Substitutions in a minibinder against a YlbF family regulator

The target is a YlbF family regulator from Eubacteriales: MNEQIKSLTEQLKAVLAESTEVKEYLAARDAYMTDSELITLVNEYNVQSQVYDTESAKPEPDQLLLTSIRARVEEVYNKITENAHAKAFAEKESAVAAIYNEIYDTLQSIVVPEHHHDHDHSCGGDCCSCSGCH

The starting binder is: SLLSELLKAANEMKKKATADQRIIYQQELQSFLEAAEEALSDEELSEEERDEKILEAFRRFERSYERLMRRQ

The two are predicted to dock like this:
Amino acid sequence: MNEQIKSLTEQLKAVLAESTEVKEYLAARDAYMTDSELITLVNEYNVQSQVYDTESAKPEPDQLLLTSIRARVEEVYNKITENAHAKAFAEKESAVAAIYNEIYDTLQSIVVPEHHHDHDHSCGGDCCSCSGCH
Amino acid sequence: SLLSELLKAANEMKKKATADQRIIYQQELQSFLEAAEEALSDEELSEEERDEKILEAFRRFERSYERLMRRQ
Repeated sequence: MNEQIKSLTEQLKAVLAESTEVKEYLAARDAYMTDSELITLVNEYNVQSQVYDTESAKPEPDQLLLTSIRARVEEVYNKITENAHAKAFAEKESAVAAIYNEIYDTLQSIVVPEHHHDHDHSCGGDCCSCSGCH
Repeated sequence: SLLSELLKAANEMKKKATADQRIIYQQELQSFLEAAEEALSDEELSEEERDEKILEAFRRFERSYERLMRRQ
């Protein structure tokens, strides 16, 4: 990597690291990762989902067991998504992702011309995923 | 490197997930990263043994991701 480019990249990283968005993201991530309720719920979600897959792959699956597991998995999923630390983390992650995407789009425009500024209303440059953007 | 390629794949998987799904995705991703770090820092492992452990951890992450996407 060119030394000038490397230096500017390190400066950009330093500015981002001091931004409100990144600081709040890291704080929210720490709260999310250390929430013992979330750790327990995500582990149960994974274990129950795995038991579901194992049972459903049998020649004659127990349908009552599958129904029971699915209900429990849905209940656990809802508890995870309703958790305050999980919600805060999702919001802060989305904010950082938006910054990253803006930087990426700026750099991408060097090699990919942006000739269609006639944006439709569903993807006005605030798109979390660029898989549908052109 | 193997880890770099797997992280690129994980990033593409993240793009397909909804905001709610990313909550669980992120926990699973951190579990993979912890397992990969353990493998890379274990001086008793050969490079092949490290790669095998990293791939095994990624397959667990990948299976969890697939289950997550199917339930939606």

Nothing here is measured in the lab; every structure and every effect is a computer prediction.

The first mutant is Gln26→Phe, in binder helix 2, where the glutamine rests against target Tyr32 and Phe89. The substitution is predicted to weaken binding greatly, and the starting design remains the parent. The mutant cannot be placed reliably on the target, so there are no contacts to explain why a ring fares poorly beside these aromatic neighbours.

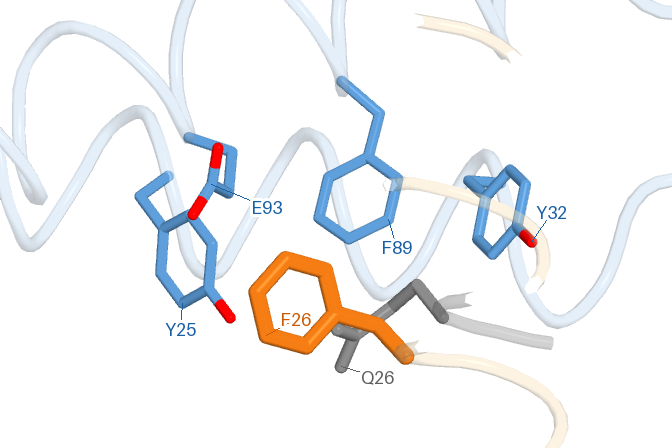
Gln26→Phe laid onto the parent's pose, with the old side chain in gray, the new one in orange, and target Tyr25, Tyr32, Phe89 and Glu93 in blue. Throughout, dashed lines are the polar contacts of just the one model drawn; a bond that most other predictions lack is treated as absent in the text.

Gln26→Glu comes together with Gln27→Met. Binder Gln27 lies against target Tyr32, Met33 and Val42, with a backbone hydrogen bond to Tyr32. This mutant is predicted to bind better and becomes the parent. Met27 keeps those contacts and adds target Leu38, while Glu26 stays on target Phe89 but sits near the like charge of Glu93. A flexible, nonpolar methionine in a hydrophobic patch is the likelier source of the gain, though the pair does not isolate it.

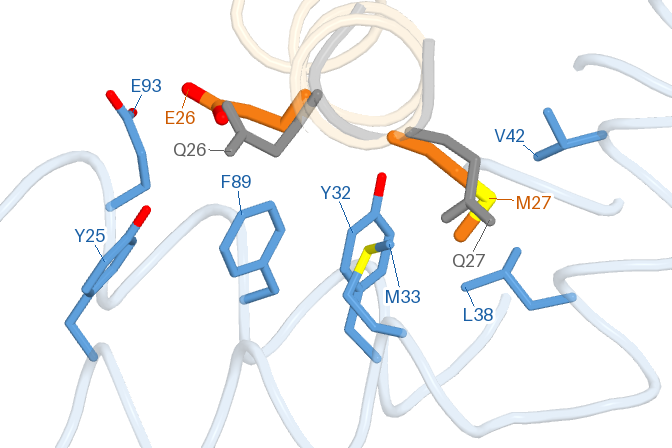
Gln26→Glu and Gln27→Met, with target Tyr32, Met33, Leu38, Val42, Phe89 and Glu93.

Lys15→Arg in helix 1 and Gln72→His at the binder's C-terminus replace two residues with no steady target contact. With both, the binder is expected to rank above the parent, and they are carried forward. Arg15 still makes no lasting contact, but His72 hydrogen-bonds to target Tyr45 and lies against Tyr45 and Tyr77, suggesting that its polar ring anchors the chain end. Elsewhere, binder Met27 reaches target Ile39, and binder Gln30 hydrogen-bonds to target Arg29. Binder Glu26 trades its closeness to target Glu93 for a salt bridge with Arg29.

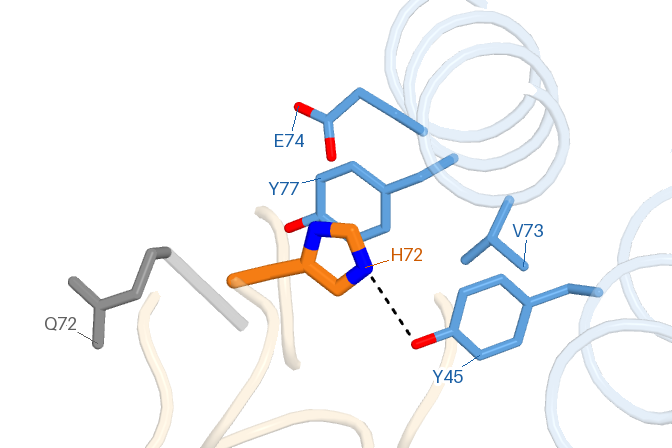
Gln72→His, with the old binder laid onto the new pose beside target Tyr45, Val73, Glu74 and Tyr77.

Arg71→Phe changes the end of binder helix 3, where the arginine hydrogen-bonds to target Ser49, leans on Ser49 and Tyr52, and forms a salt bridge with Asp53. Once Phe71 is in the sequence, predicted affinity is higher, and this mutant becomes the parent. Phe71 contacts target Ser49, Tyr52, Arg70 and Val73, with a backbone hydrogen bond to that arginine. Binder Arg67 also gains a hydrogen bond to target Ser49 and contact with Gln50. Covering this partly nonpolar surface apparently outweighs the lost salt bridge.

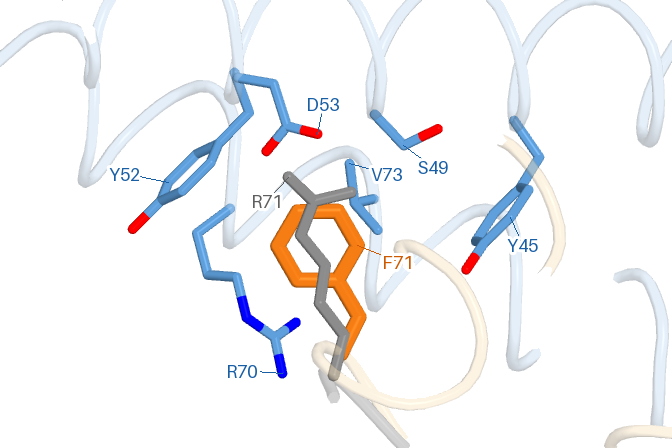
Arg71→Phe among target Ser49, Tyr52, Asp53, Arg70 and Val73.

Lys14→Phe replaces a helix 1 lysine that forms a salt bridge with target Glu93. Modelled in complex with the target, the mutant is seemingly a weaker binder, and it is set aside. Phe14 touches the glutamate but cannot pair with its charge. Binder Met27 also loses target Leu38, and binder Gln30 loses its hydrogen bond to target Arg29, so the cost may lie partly in these shifts.

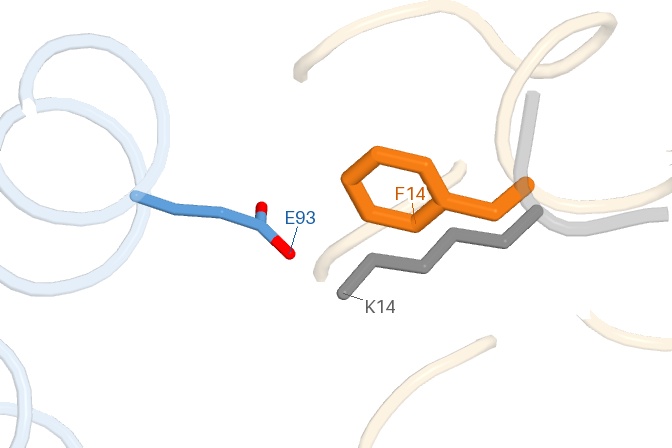
Lys14→Phe beside target Glu93.

Arg22→Trp in helix 2 is paired with Phe71→Trp. In the parent, Arg22 forms a salt bridge with target Glu93, and Phe71 sits among target Ser49, Tyr52, Arg70 and Val73. The prediction flags a large possible loss of affinity, and the parent stands. Trp22 lies on target Phe89, Ala90 and Glu93, while Trp71 keeps the same neighbours without the backbone hydrogen bond. Binder Ile23 also slips off target Thr81. Lost charge pairing or added bulk at either site could be responsible.

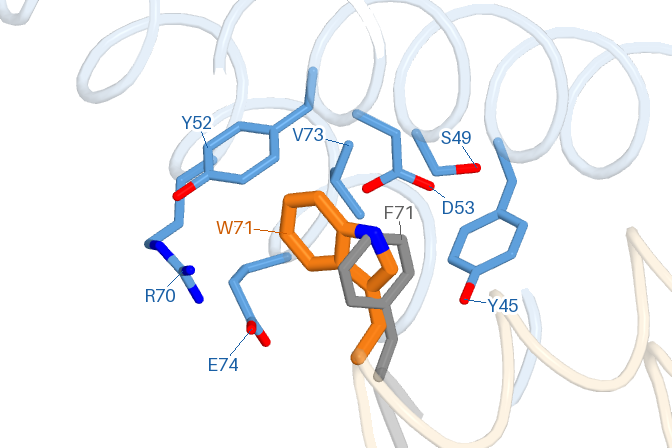
Phe71→Trp among target Ser49, Tyr52, Arg70 and Val73.

Ala19→Leu and Asp20→Phe alter the start of binder helix 2, where the alanine grazes target Ala90 and Ser94 and the aspartate rests on target Thr81. The pair is predicted to weaken binding greatly and is discarded. No dependable bound arrangement emerges. This end of the helix may lack room for two larger side chains, but there are no contacts to confirm that.

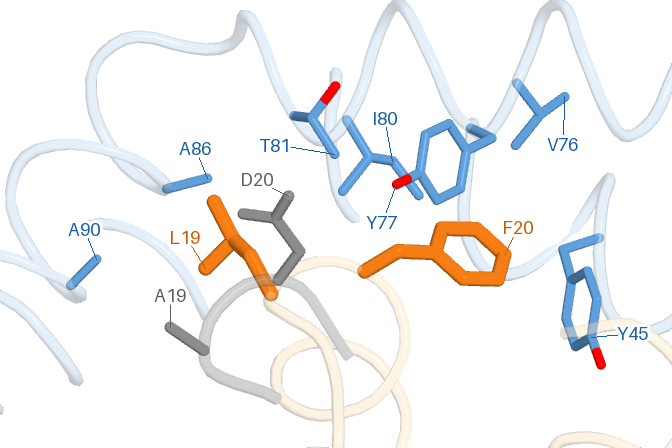
Ala19→Leu and Asp20→Phe, with target Tyr77, Ile80, Thr81, Ala86 and Ala90.

Arg70→Ile and Phe71→Leu change adjacent residues in helix 3. The binder's Arg70 forms a salt bridge with target Asp53, next to the patch that Phe71 covers. The mutant is predicted to bind worse and is dropped. Ile70 only brushes the target's own Arg70, and Leu71 holds target Tyr52 and Arg70 but loses Ser49 and Val73. Both the missing charge and the smaller covered surface plausibly contribute.

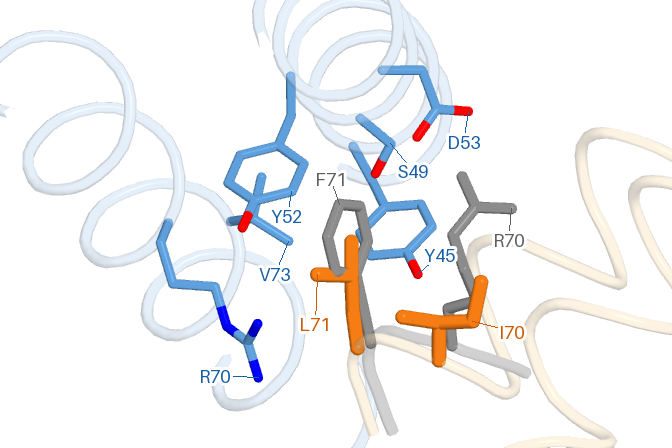
Binder Arg70→Ile and Phe71→Leu, with target Ser49, Tyr52, Asp53, Arg70 and Val73.

Phe71→Leu is next combined with His72→Gln, which replaces the histidine lying on target Tyr45 and Tyr77. With these, the binder is expected to rank below the parent, so neither is kept. Leu71 shifts to target Tyr45, Val73 and Tyr77, while Gln72 makes no hydrogen bond to Tyr45 and scarcely reaches target Arg70. Binder Gln30 and Arg67 lose hydrogen bonds too. The two terminal rings seem to cover neighbouring patches that leucine and glutamine cannot fill together.

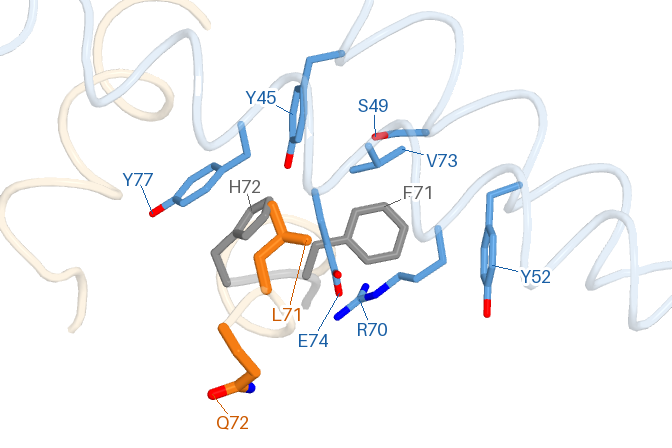
Phe71→Leu and His72→Gln, with target Tyr45, Tyr52, Arg70, Val73 and Tyr77.

Met27→Gln is made along with Arg60→Ile. Binder Met27 touches target Tyr32, Met33, Leu38, Ile39 and Val42, whereas Arg60, in binder helix 3, has no steady partner on the target. Once both are in place, computed affinity is lower, and the parent is retained. Gln27 keeps only target Met33 and Val42, and the salt bridge from binder Lys14 to target Glu93 is lost, although some packing appears elsewhere. This fits a preference for a nonpolar residue at 27, but Ile60 may share the blame.

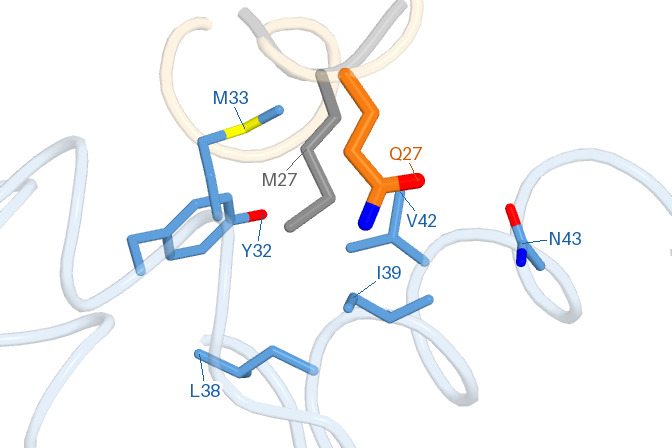
Met27→Gln against target Tyr32, Met33, Leu38, Ile39 and Val42.

Glu26→Gly removes a side chain that, in the current parent, rests on target Tyr32 and Phe89. In the modelled complex the mutant seems no different as a binder, and Glu26 stays. Gly26 makes a backbone hydrogen bond to target Tyr32, while binder Ile23 loses its packing against target Tyr32 and Thr81. The glutamate thus appears dispensable, even though phenylalanine is poorly tolerated here in the starting design.

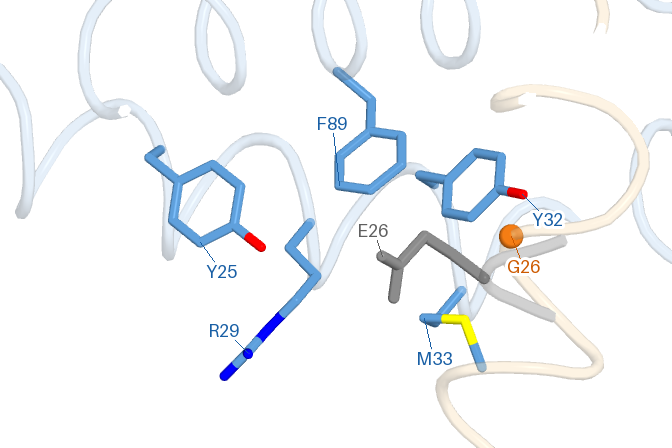
Glu26→Gly, with target Tyr25, Arg29, Tyr32, Met33 and Phe89.

Glu28→Asn and Ser31→Asn both fall in binder helix 2. Glu28 hydrogen-bonds to target Asn46, and Ser31 has no stable target contact. This mutant is predicted to bind better and takes over as parent. Asn28 keeps the hydrogen bond, and Asn31 stays unengaged. New packing appears elsewhere: binder Ile23 meets target Ile80 while leaving Ala90, binder Ile24 meets target Val42, and binder His72 meets target Val73. A shorter, neutral residue at 28 may let the helix settle closer, but the two substitutions are not separated.

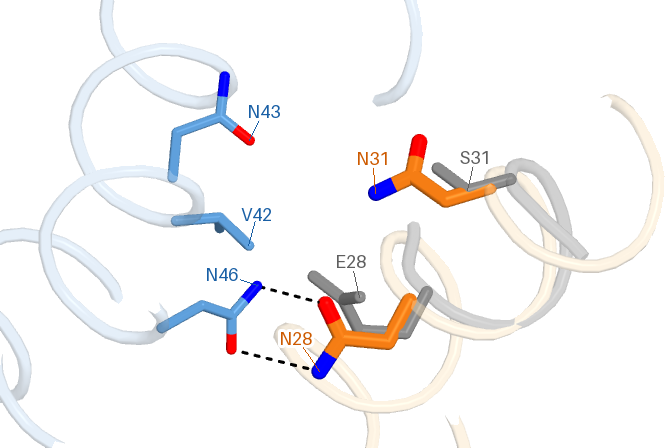
Glu28→Asn and Ser31→Asn near target Val42, Asn43 and Asn46.

Glu12→Lys in helix 1 accompanies Ser64→Gln in helix 3. Binder Glu12 has no steady target contact, and Ser64 just grazes target Asn46. With both changes, the binder is expected to rank alongside the parent, which stays. Lys12 remains off the interface, and Gln64 rests more fully on target Asn46, apparently to little effect.

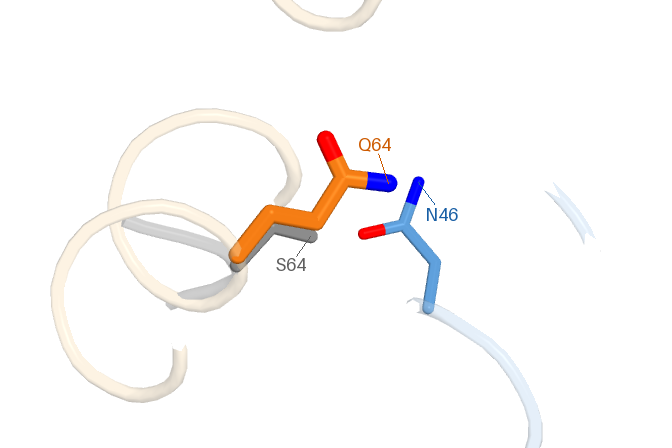
Ser64→Gln beside target Asn46.

Lys8→Arg in helix 1 and Ala19→Pro in helix 2 replace residues that make no consistent target contact in this parent. Once they are in the sequence, predicted affinity is essentially unchanged, and neither is adopted. Arg8 finds no partner, and Pro19 lightly brushes target Ala90 and Ser94. Proline is often tolerated at the start of a helix, which may be why it does no evident harm.

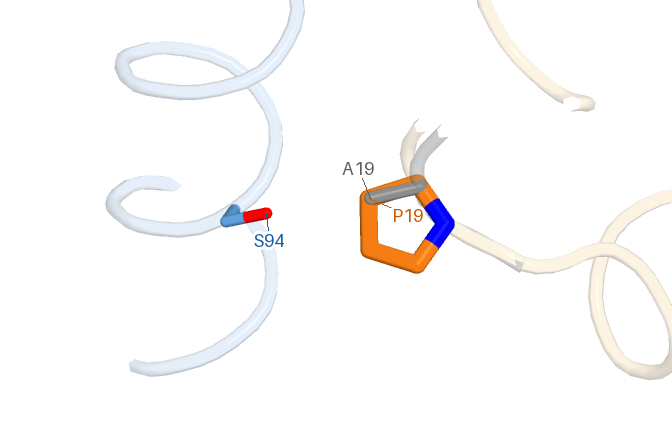
Ala19→Pro near target Ser94.

Ser64→Gln is also tried alone, replacing the serine that skims target Asn46. Modelled on the target, the mutant seems to bind about as well as the parent and is not carried forward. Gln64 again lies against the asparagine, while binder Arg67 loses its hydrogen bond to target Ser49. Extra contact at this spot seems to bring no net benefit.

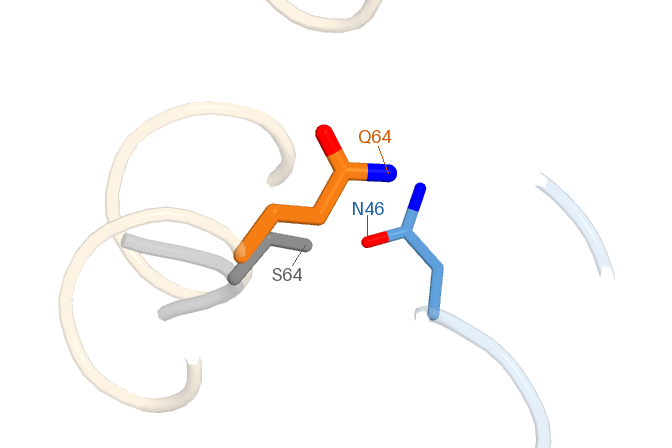
Ser64→Gln on its own, with target Asn46.

Lys14→Phe returns, now with Glu34→Asp in helix 2. Binder Lys14 pairs with target Glu93, and binder Glu34 has no steady contact. The prediction flags little or no change in affinity, and the parent stays. Phe14 rests on the target glutamate, and binder Ile23 regains target Ala90. This time binder Met27 and Gln30 keep their contacts, so the newer parent, or Asp34, may make the salt bridge easier to spare.

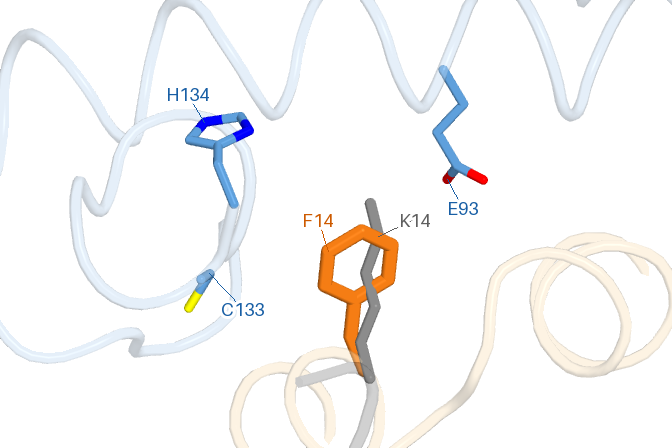
Lys14→Phe, with target Glu93, Cys133 and His134.

Arg15→Ile changes a helix 1 residue with no lasting hold on the target. It is predicted to leave binding about the same, and Arg15 is retained. Ile15 makes no steady contact either. This indifference suggests that the earlier gain from Lys15→Arg with Gln72→His owes more to the histidine.

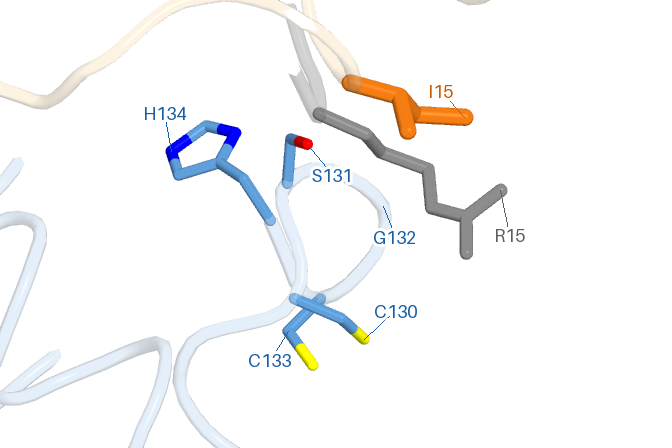
Arg15→Ile, with the target's tail from Cys130 to His134.

Lys14→Phe is paired with Glu62→Lys, replacing the binder's partner for target Glu93 and a helix 3 residue outside the interface. The mutant shows no real gain or loss in predicted binding and is not kept. Phe14 again touches target Glu93, Lys62 stays unengaged, and binder His72 loses target Val73. The Lys14 salt bridge again looks nonessential in this background.

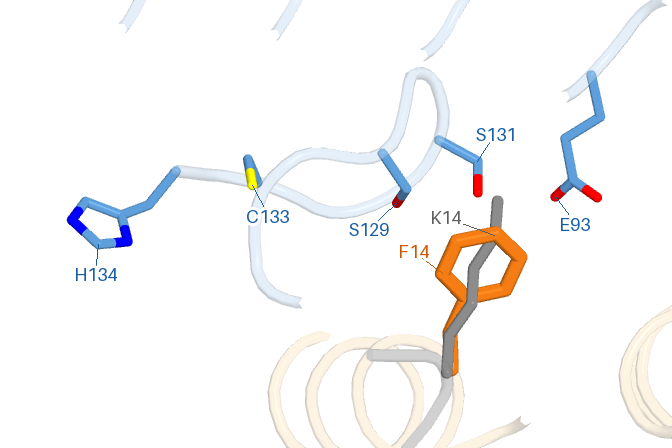
Lys14→Phe, with target Glu93, Ser129, Ser131, Cys133 and His134.

The best design carries Lys15→Arg, Gln26→Glu, Gln27→Met, Glu28→Asn, Ser31→Asn, Arg71→Phe and Gln72→His. It is predicted to bind far better than the start, with a confidently modelled interface.

Its sequence is: SLLSELLKAANEMKRKATADQRIIYEMNLQNFLEAAEEALSDEELSEEERDEKILEAFRRFERSYERLMRFH

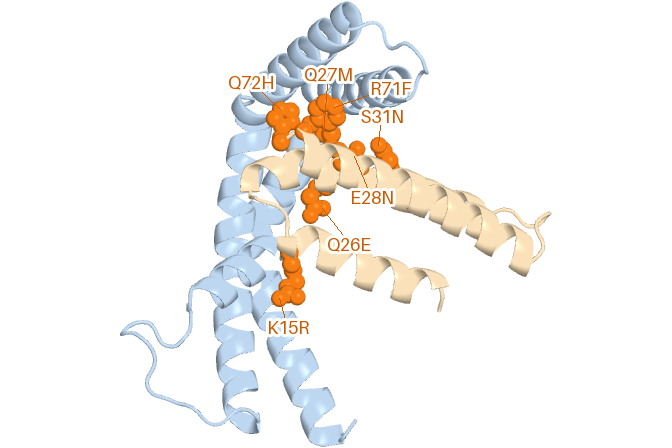
The final complex, with the target in pale blue, the binder in pale orange and the side chains that differ from the start as orange spheres.

The predictions favor a binder that lays nonpolar helix 2 side chains along the target. Methionine suits position 27, reaching target Tyr32, Met33, Leu38, Ile39 and Val42. Binder Ile23 and Ile24, never varied here, extend that surface over target Tyr45, Tyr77, Ile80, Thr81 and Ala86. Alongside them, binder Asn28 and Gln30 supply neutral hydrogen-bonding groups for target Asn46 and Arg29, respectively.

At the binder's C-terminus, the predictions favor two rings: phenylalanine at 71 against target Ser49, Tyr52, Arg70 and Val73, and probably histidine at 72 against target Tyr45, Glu74 and Tyr77. Binder Arg67 and Arg70 provide polar partners for target Ser49 and Asp53. Lysine at 14, facing target Glu93, is the safer choice, although its value appears to depend on context, and positions 8, 12, 15, 34, 62 and 64 seem to tolerate the substitutions tried.

The predictions argue against phenylalanine at 26, bulky residues at 19 and 20 together, and tryptophans at 22 and 71 together. Leucine at 71 and a return to glutamine at 27 or 72 also look unfavorable, though each is seen only alongside another substitution.